The target was a bacterial protein containing a PBP domain. Its binding site was a mostly helical patch where exposed hydrophobic side chains sat among lysines and small polar residues.

Target sequence: MKSIIATLFFIFFYTGSAVASEYIIIANESVQGDAISNNDAAQIFIGKKRAWENGDTIVPVTLTNGTTHENFLKEVVNKSPLQFKTYWKNVVFTGKGQALKNFDSESDLVSFVVNTKGAIGYISSNTQCSGAKILTIR

Starting design, an 88-residue minibinder: SELEEIAFELLKEVREKFSDYSEDELDDVSELIRNFVGGGDGLITEEKAEEILREVKESIKDKSLEEVVDELYNKRQEYIREKAEEEQ

Modelled complex:
């Protein structure tokens, strides 16, 4: 009796165990600080936050596809890849903003972030980001 | 109007073919289609908008929803770019 209850409880705990994030947020070294709230990251990637605290222009960049792209959008922006693509196309259609630059490869995204003041993007947690700083979500 | 009619027909086909997508996803695509009728920022003519919607409708059987979204957007942007180049 008690062992059966313990087994079911262990299964629930095991399935609810935290999984390490599959992505990291990276930014140009010009970006102040080393942390970002989930809300600020979301607002940046939907075009509603356009300047850093010091007044520098935010330059958000995305991946084109892949699991890292899907996970970032789901967890941070709360949008599927199709929703995100369609959202931005509607923003452009109505003159409310410009499309975000995107990259097929994580290395190209990293290179862009390293070389662009105010840039912010995301990559797999397994990818090297030499030259860019990591922003921790808090 | 002819533009409103083709937009409605395309909306119907999108919702029928892609009924396994979430309502939120289909609503976003529907907004994109409706923006052709609403004039958006006024950068394309009603004649061109109607042409684009008819072309997408004629080829929808062979496309994914993502391809439908891409075609709608890219055809509009191509027209705008070409018009801007001709006026220079």
């Amino acid at each position: 009796m008690k062992s059966i209850i313990a087994t079911l409880f262990f299964i629930f705990f095991y399935t609810g165990s935290a999984v390490a994030s599959e992505y990291i947020i990276i930014a140009n070294e010009s970006v102040q600080g080393d942390a970002i709230s989930n809300n600020d990251a979301a607002q940046i990637f939907i075009g509603k936050k356009r300047a850093w605290e010091n007044g520098d222009t935010i330059v958000p960049v995305t991946l084109t596809n892949g699991t890292t792209h899907e996970n970032f959008l789901k967890e941070v922006v709360n949008k599927s890849p199709l929703q995100f693509k369609t959202y931005w196309k509607n923003v452009v259609f109505t003159g409310k903003g410009q499309a975000l630059k995107n990259f097929d490869s994580e290395s190209d995204l990293v290179s862009f972030v390293v070389n662009t003041k105010g840039a912010i993007g995301y990559i797999s947690s397994n990818t090297q980001c030499s030259g860019a700083k990591i922003l921790t979500i808090r | 109007s002819e533009l409103e009619e083709i937009a409605f027909e395309l909306l119907k086909e999108v919702r029928e073919k892609f009924s396994d997508y979430s309502e939120d996803e289909l609503d976003d695509v529907s907004e994109l289609i409706r923006n052709f009728v609403g004039g958006g920022d006024g950068l394309i003519t009603e004649e061109k908008a109607e042409e684009i919607l008819r072309e997408v409708k004629e080829s929808i059987k062979d496309k994914s929803l993502e391809e439908v979204v891409d075609e709608l957007y890219n055809k509009r942007q191509e027209y705008i770019r070409e018009k801007a180049e001709e006026e220079q």

All structures and binding effects here were computed, and none was measured in an experiment.

The site ran from target Ser80 and Leu82, past Lys85, Thr86, Lys89 and Asn90, to Val92, Phe93 and Thr94. The binder faced it mainly with helices 2 and 4. Each trial made one replacement in the current lead, initially the starting design, and was compared with that lead.

Trial 1, p.Asp70Glu, lengthened an acid on binder helix 4 that packed against target Lys85 and formed a salt bridge with it. Predicted binding was essentially unchanged, and the starting design stayed. The glutamate paired with target Lys89 instead, so one charge pair had apparently been traded for a comparable one.

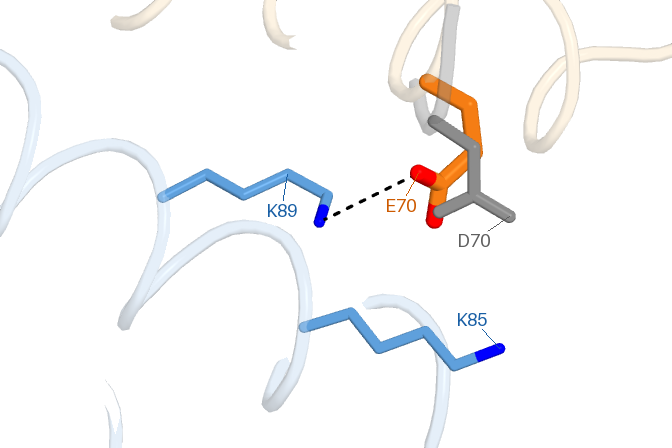
The p.Asp70Glu replacement beside target Lys85 and Lys89, with the old side chain gray, the new one orange and target residues blue. These views use one predicted model apiece and draw its polar contacts as dashes; the discussion ignores those that don't recur across predictions.

In trial 2, p.Asp41Gln changed a binder loop residue that grazed target Val92, Phe93 and Gly95. This was predicted to leave binding about the same and was not kept. The glutamine packed on target Thr94 and hydrogen-bonded to its backbone, suggesting that a neutral polar group could serve in place of the acid.

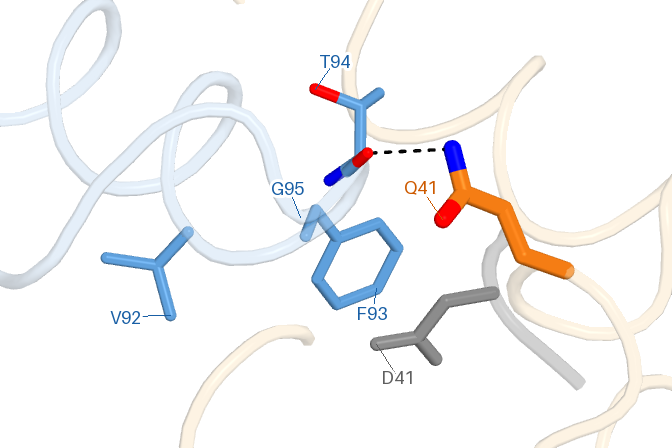
The p.Asp41Gln replacement with target Val92, Phe93, Thr94 and Gly95.

Trial 3 was p.Tyr73Asn, on binder helix 4, where the tyrosine lay against target Lys89 and Val92. It was predicted to diminish binding greatly, and no reliable pose emerged. A short amide probably could not cover the valine and the lysine's hydrocarbon stem as the ring had.

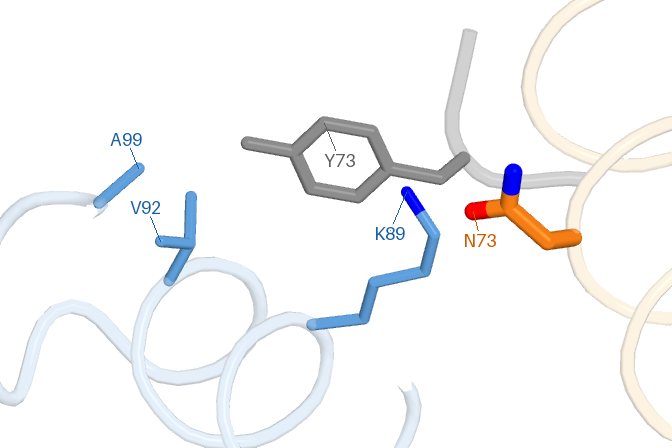
The p.Tyr73Asn replacement with target Lys89, Val92 and Ala99.

Binder Ser59, on helix 3, had no stable contact with the target when trial 4 introduced p.Ser59Glu. The replacement was predicted to boost binding, and this design became the current lead. Glu59 made no stable contact either, but the interface shifted. Binder Leu32 gained packing on target Thr86, Asn35 gained packing on Thr94, and Asp70 added a salt bridge to Lys89. Target Asn90 lost its backbone hydrogen bonds with binder Asp28 and Leu32 and its packing with Glu31. The benefit was presumably indirect, perhaps because glutamate suits a helix better than serine.

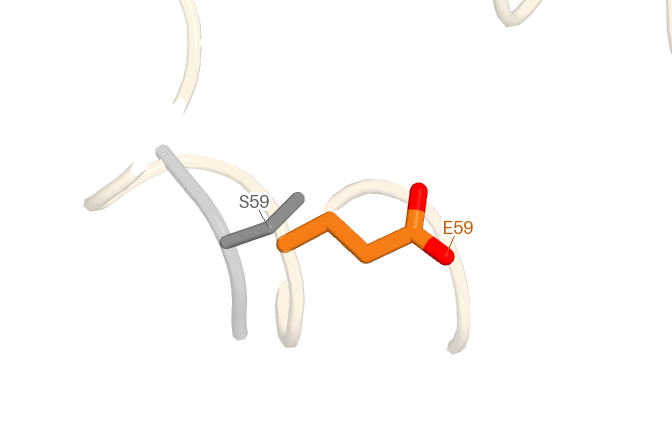
The p.Ser59Glu replacement, with no target residue close enough to draw.

Trial 5, p.Lys61Ser, shortened a binder loop residue that also lacked steady target contact. The prediction was for diminished binding. The serine stayed off the target, while the contacts with target Asn90 lost in trial 4 returned. Binder Leu32, Asn35 and Val69 stopped packing on target Thr86, Thr94 and Lys85, respectively. This partial return to the starting arrangement may have accounted for the decline.

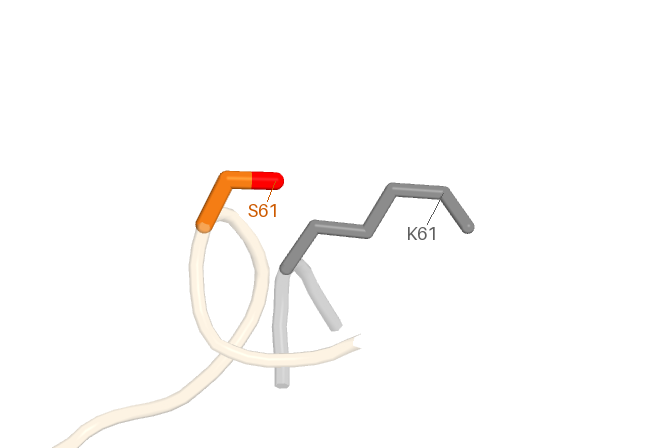
The p.Lys61Ser replacement, with no target residue within drawing range.

For trial 6, p.Asp70Leu replaced the binder acid that now bridged target Lys85 and Lys89. It was predicted to diminish binding sharply, leaving the placement of the binder uncertain. Since glutamate had been tolerated here, the likely requirement was a negative charge facing the lysines.

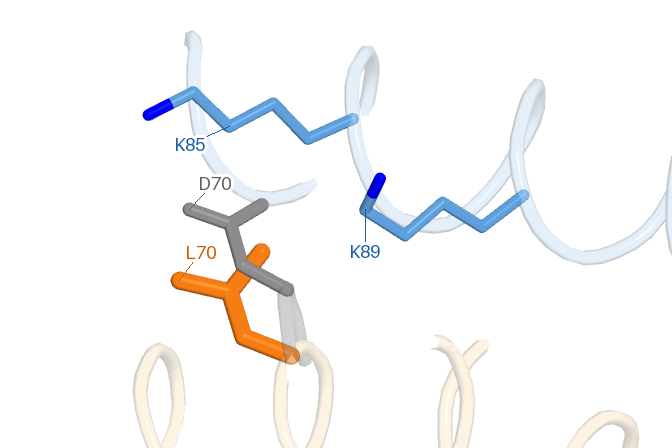
The p.Asp70Leu replacement beside target Lys85 and Lys89.

Trial 7 brought p.Asn35Met to binder helix 2, where the asparagine hydrogen-bonded to target Asn90 and packed on Thr94. Predicted binding was greatly diminished, and the complex could not be modelled with confidence. Methionine was longer and lacked the amide, which probably made it a poor partner for this polar spot.

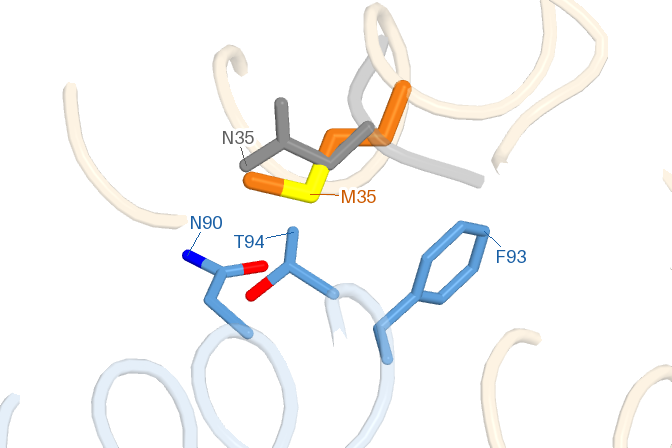
The p.Asn35Met replacement with target Asn90, Phe93 and Thr94.

With p.Asp41Ala, trial 8 revisited the binder loop residue that lightly touched target Val92, Phe93 and Gly95. The change was predicted to diminish binding strongly. Alanine only brushed Phe93. Binder Leu32 and Asn35 lost their packing on target Thr86 and Thr94, while Asp28 and Glu31 returned to Asn90 and Asn35 to Phe93. Given the earlier glutamine result, the loop seemed to need a polar side chain, though not necessarily a charged one.

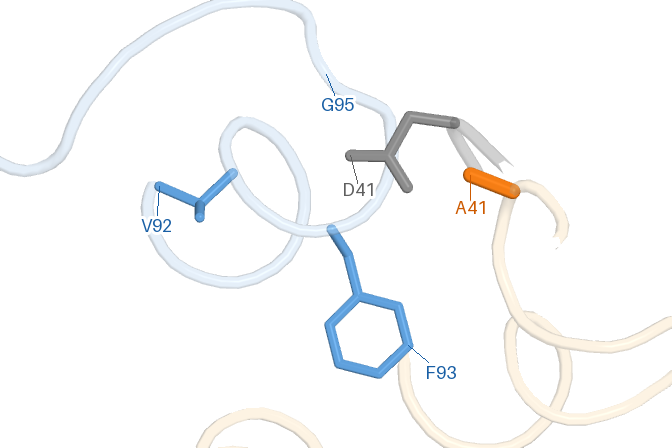
The p.Asp41Ala replacement with target Val92, Phe93 and Gly95.

Trial 9, p.Gln77Val, altered a residue on binder helix 4 that just reached target Val92. Here the prediction was of much diminished binding. The valine had no steady target contact, and packing was lost between binder Leu32 and target Thr86, Asn35 and Thr94, and Tyr73 and Phe93. The glutamine may have helped seat the binder despite its light contact.

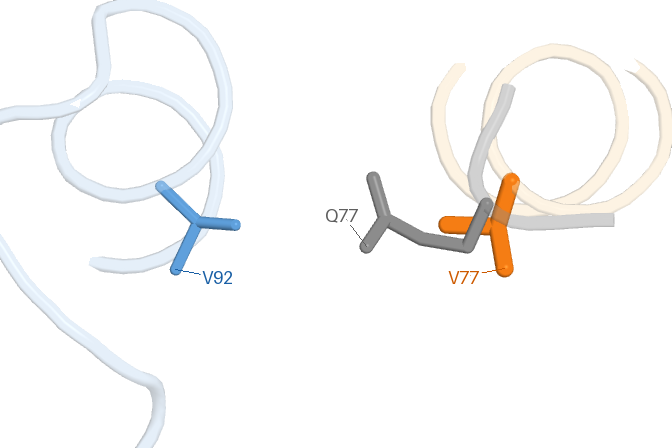
The p.Gln77Val replacement near target Val92.

In trial 10, p.Asp28Asn neutralized an acid on binder helix 2 that skimmed target Gln83, Thr86 and Asn90. This was predicted to diminish binding substantially. Asn28 packed on Thr86 and formed a backbone hydrogen bond with Asn90, and other contacts of the starting design returned. However, binder Glu25, Leu32 and Asn35 lost their packing on target Leu82, Thr86 and Thr94, respectively. The local gains apparently did not offset these losses or the missing charge near a lysine-rich surface.

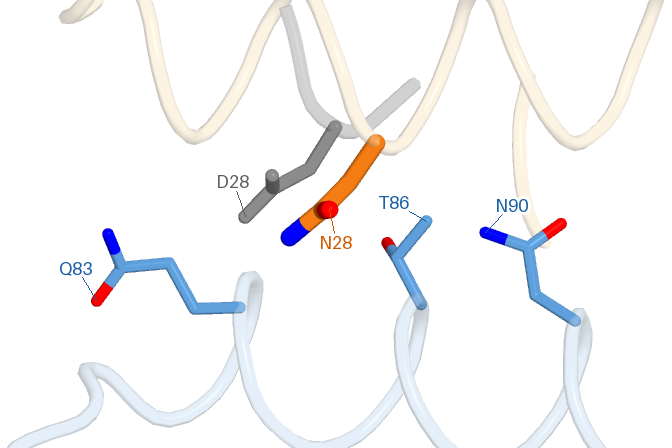
The p.Asp28Asn replacement with target Gln83, Thr86 and Asn90.

Trial 11 was p.Leu72Gln, at a leucine on binder helix 4 in marginal contact with target Phe93. Binding was predicted to diminish steeply, and no dependable pose was found. So light a contact hardly explained this, and the leucine may also have supported the binder's own hydrophobic packing.

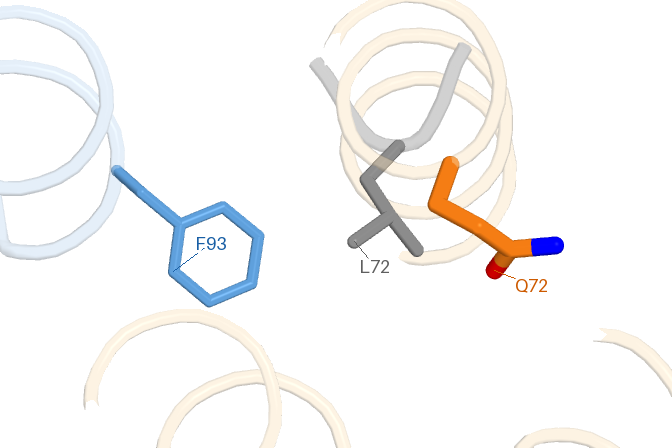
The p.Leu72Gln replacement near target Phe93.

Trial 12, p.Leu72Glu, put an acid in place of the same leucine at the edge of target Phe93. It too was predicted to diminish binding greatly, with no convincing pose. The neutral and charged replacements fared alike, which pointed to the loss of hydrophobic character as the cause.

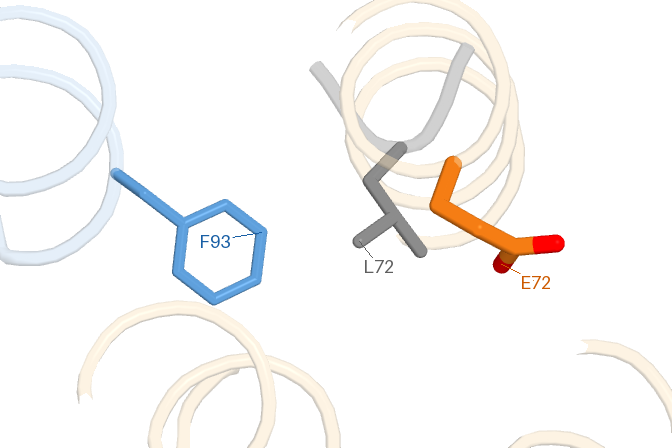
The p.Leu72Glu replacement near target Phe93.

In trial 13, p.Gln77Lys added a positive charge where the binder's glutamine brushed target Val92. Strongly diminished binding was predicted. Lys77 made no lasting contact. Binder Glu66 gained a salt bridge to target Lys85, and Glu31 and Asn35 regained packing on Asn90 and Phe93, but packing was lost between binder Glu25 and target Leu82, Asn35 and Thr94, and Asp70 and Lys85. Neither valine nor lysine had kept the touch on Val92, although the contacts did not fully explain such large effects.

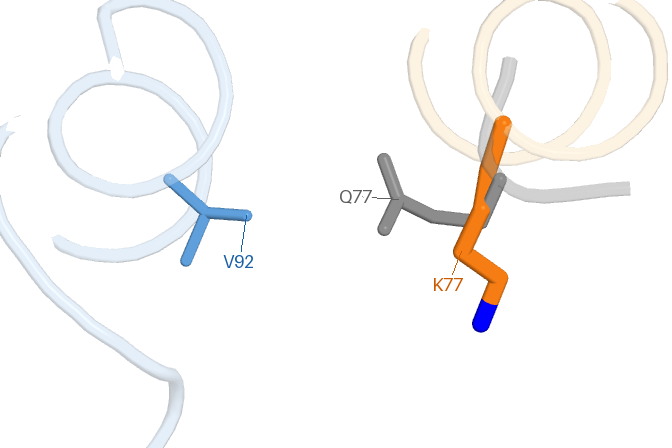
The p.Gln77Lys replacement near target Val92.

Trial 14, p.Glu25Phe, changed a residue on binder helix 2 that hydrogen-bonded to target Ser80 and packed on Leu82 and Gln83. It was predicted to diminish binding severely, and the binder could not be placed reliably. The ring could not reproduce the hydrogen bond and may have been too bulky.

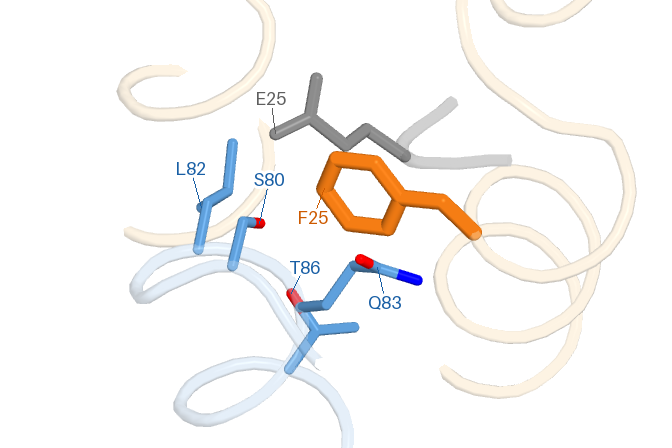
The p.Glu25Phe replacement with target Ser80, Leu82, Gln83 and Thr86.

Trial 15 introduced p.Ser30Leu on binder helix 2, at a serine with no steady target contact. The prediction was a boost in binding, and the variant became the current lead. Leu30 also stayed off the target, so the contacts offered no explanation. Leucine may have steadied the helix or improved packing within the binder.

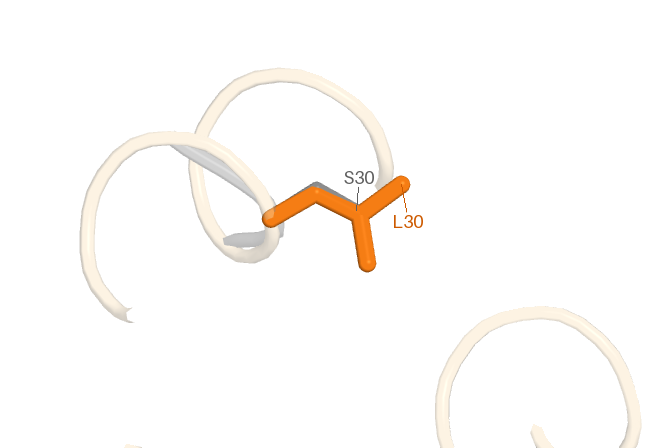
The p.Ser30Leu replacement, with no target residue near enough to show.

For trial 16, p.Glu25Asn shortened and neutralized the binder side chain that met target Ser80, Leu82 and Gln83. This was predicted to diminish binding by a large margin. Asn25 kept the hydrogen bond to Ser80 but lost the packing. Binder Tyr21 also came off target Leu82, and Leu32 off Thr86, while earlier contacts with Asn90 and Phe93 returned. Together with the phenylalanine result, this suggested that glutamate's reach and polar, charged tip were both useful.

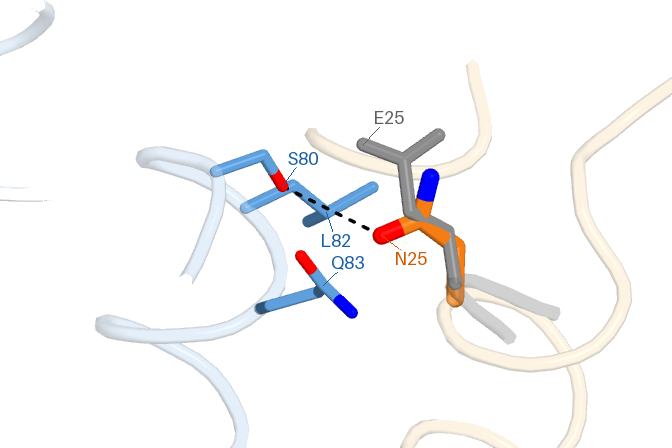
The p.Glu25Asn replacement with target Ser80, Leu82 and Gln83.

Trial 17, p.Tyr73Arg, replaced the binder ring that by then lay against target Lys89, Val92 and Phe93. Predicted binding was again greatly diminished, and no trustworthy pose resulted. As with asparagine, losing the aromatic surface was the likely cause, and arginine may also have been repelled by Lys89.

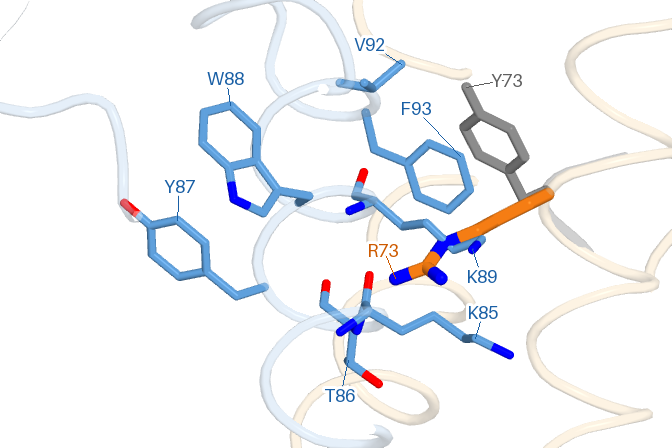
The p.Tyr73Arg variant laid onto the earlier design's pose, with target Lys85, Thr86, Tyr87, Trp88, Lys89, Val92 and Phe93.

In trial 18, p.Leu26Val trimmed a residue on binder helix 2 that had no stable target contact. It was predicted to boost binding and was carried forward. Val26 likewise made no stable contact, leaving the gain unexplained, though a smaller side chain may have fitted better within the binder.

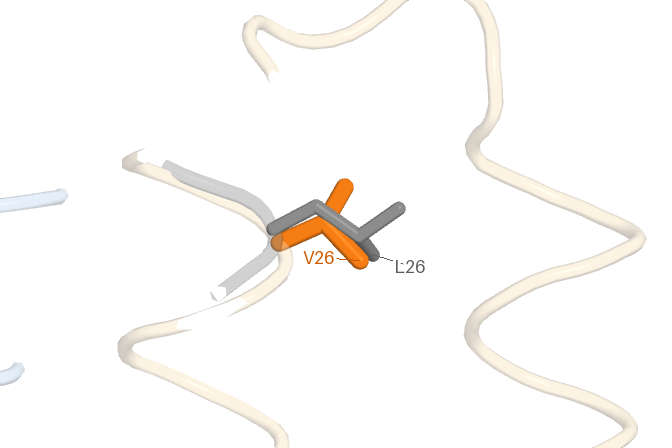
The p.Leu26Val replacement, with no target residue close enough to draw.

The best design overall carried p.Leu26Val + p.Ser30Leu + p.Ser59Glu. Together these were predicted to boost binding greatly over the start, and the interface was modelled with confidence.

Final sequence: SELEEIAFELLKEVREKFSDYSEDEVDDVLELIRNFVGGGDGLITEEKAEEILREVKEEIKDKSLEEVVDELYNKRQEYIREKAEEEQ

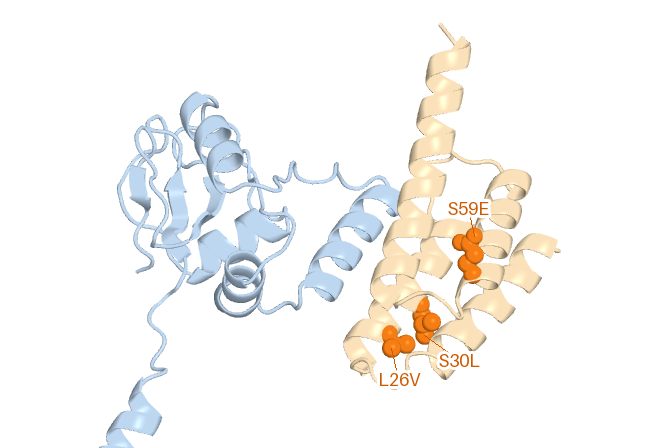
The whole final complex, with the target pale blue, the binder pale orange and side chains that differ from the start as orange spheres.

Against this target, the predictions favored hydrophobic cover for target Val92 and Phe93, with an aromatic ring at binder position 73 and a nonpolar side chain at 72. Binder Leu32, Phe36 and Arg76 also packed on Phe93, and Tyr21, Leu65 and Glu66 on Leu82, while Val69 lay against Lys85 and Lys89, though none of these was varied. The polar parts of the site favored an acid at binder position 70 for those lysines, glutamate at 25 for Ser80, Leu82 and Gln83, and asparagine at 35 for Asn90 and Thr94. At the margins, the predictions preferred keeping binder Asp28, Lys61, Gln77 and a polar residue at 41.

They argued against making position 72 polar, removing the ring at 73, or putting hydrophobic side chains at 25, 35 or 70. Regaining backbone hydrogen bonds to target Asn90 at the expense of packing between binder Leu32 and target Thr86 repeatedly accompanied weaker predicted binding. Every predicted gain came from a position without steady target contact, so the predictions favored preserving the binding face and refining the helices that supported it.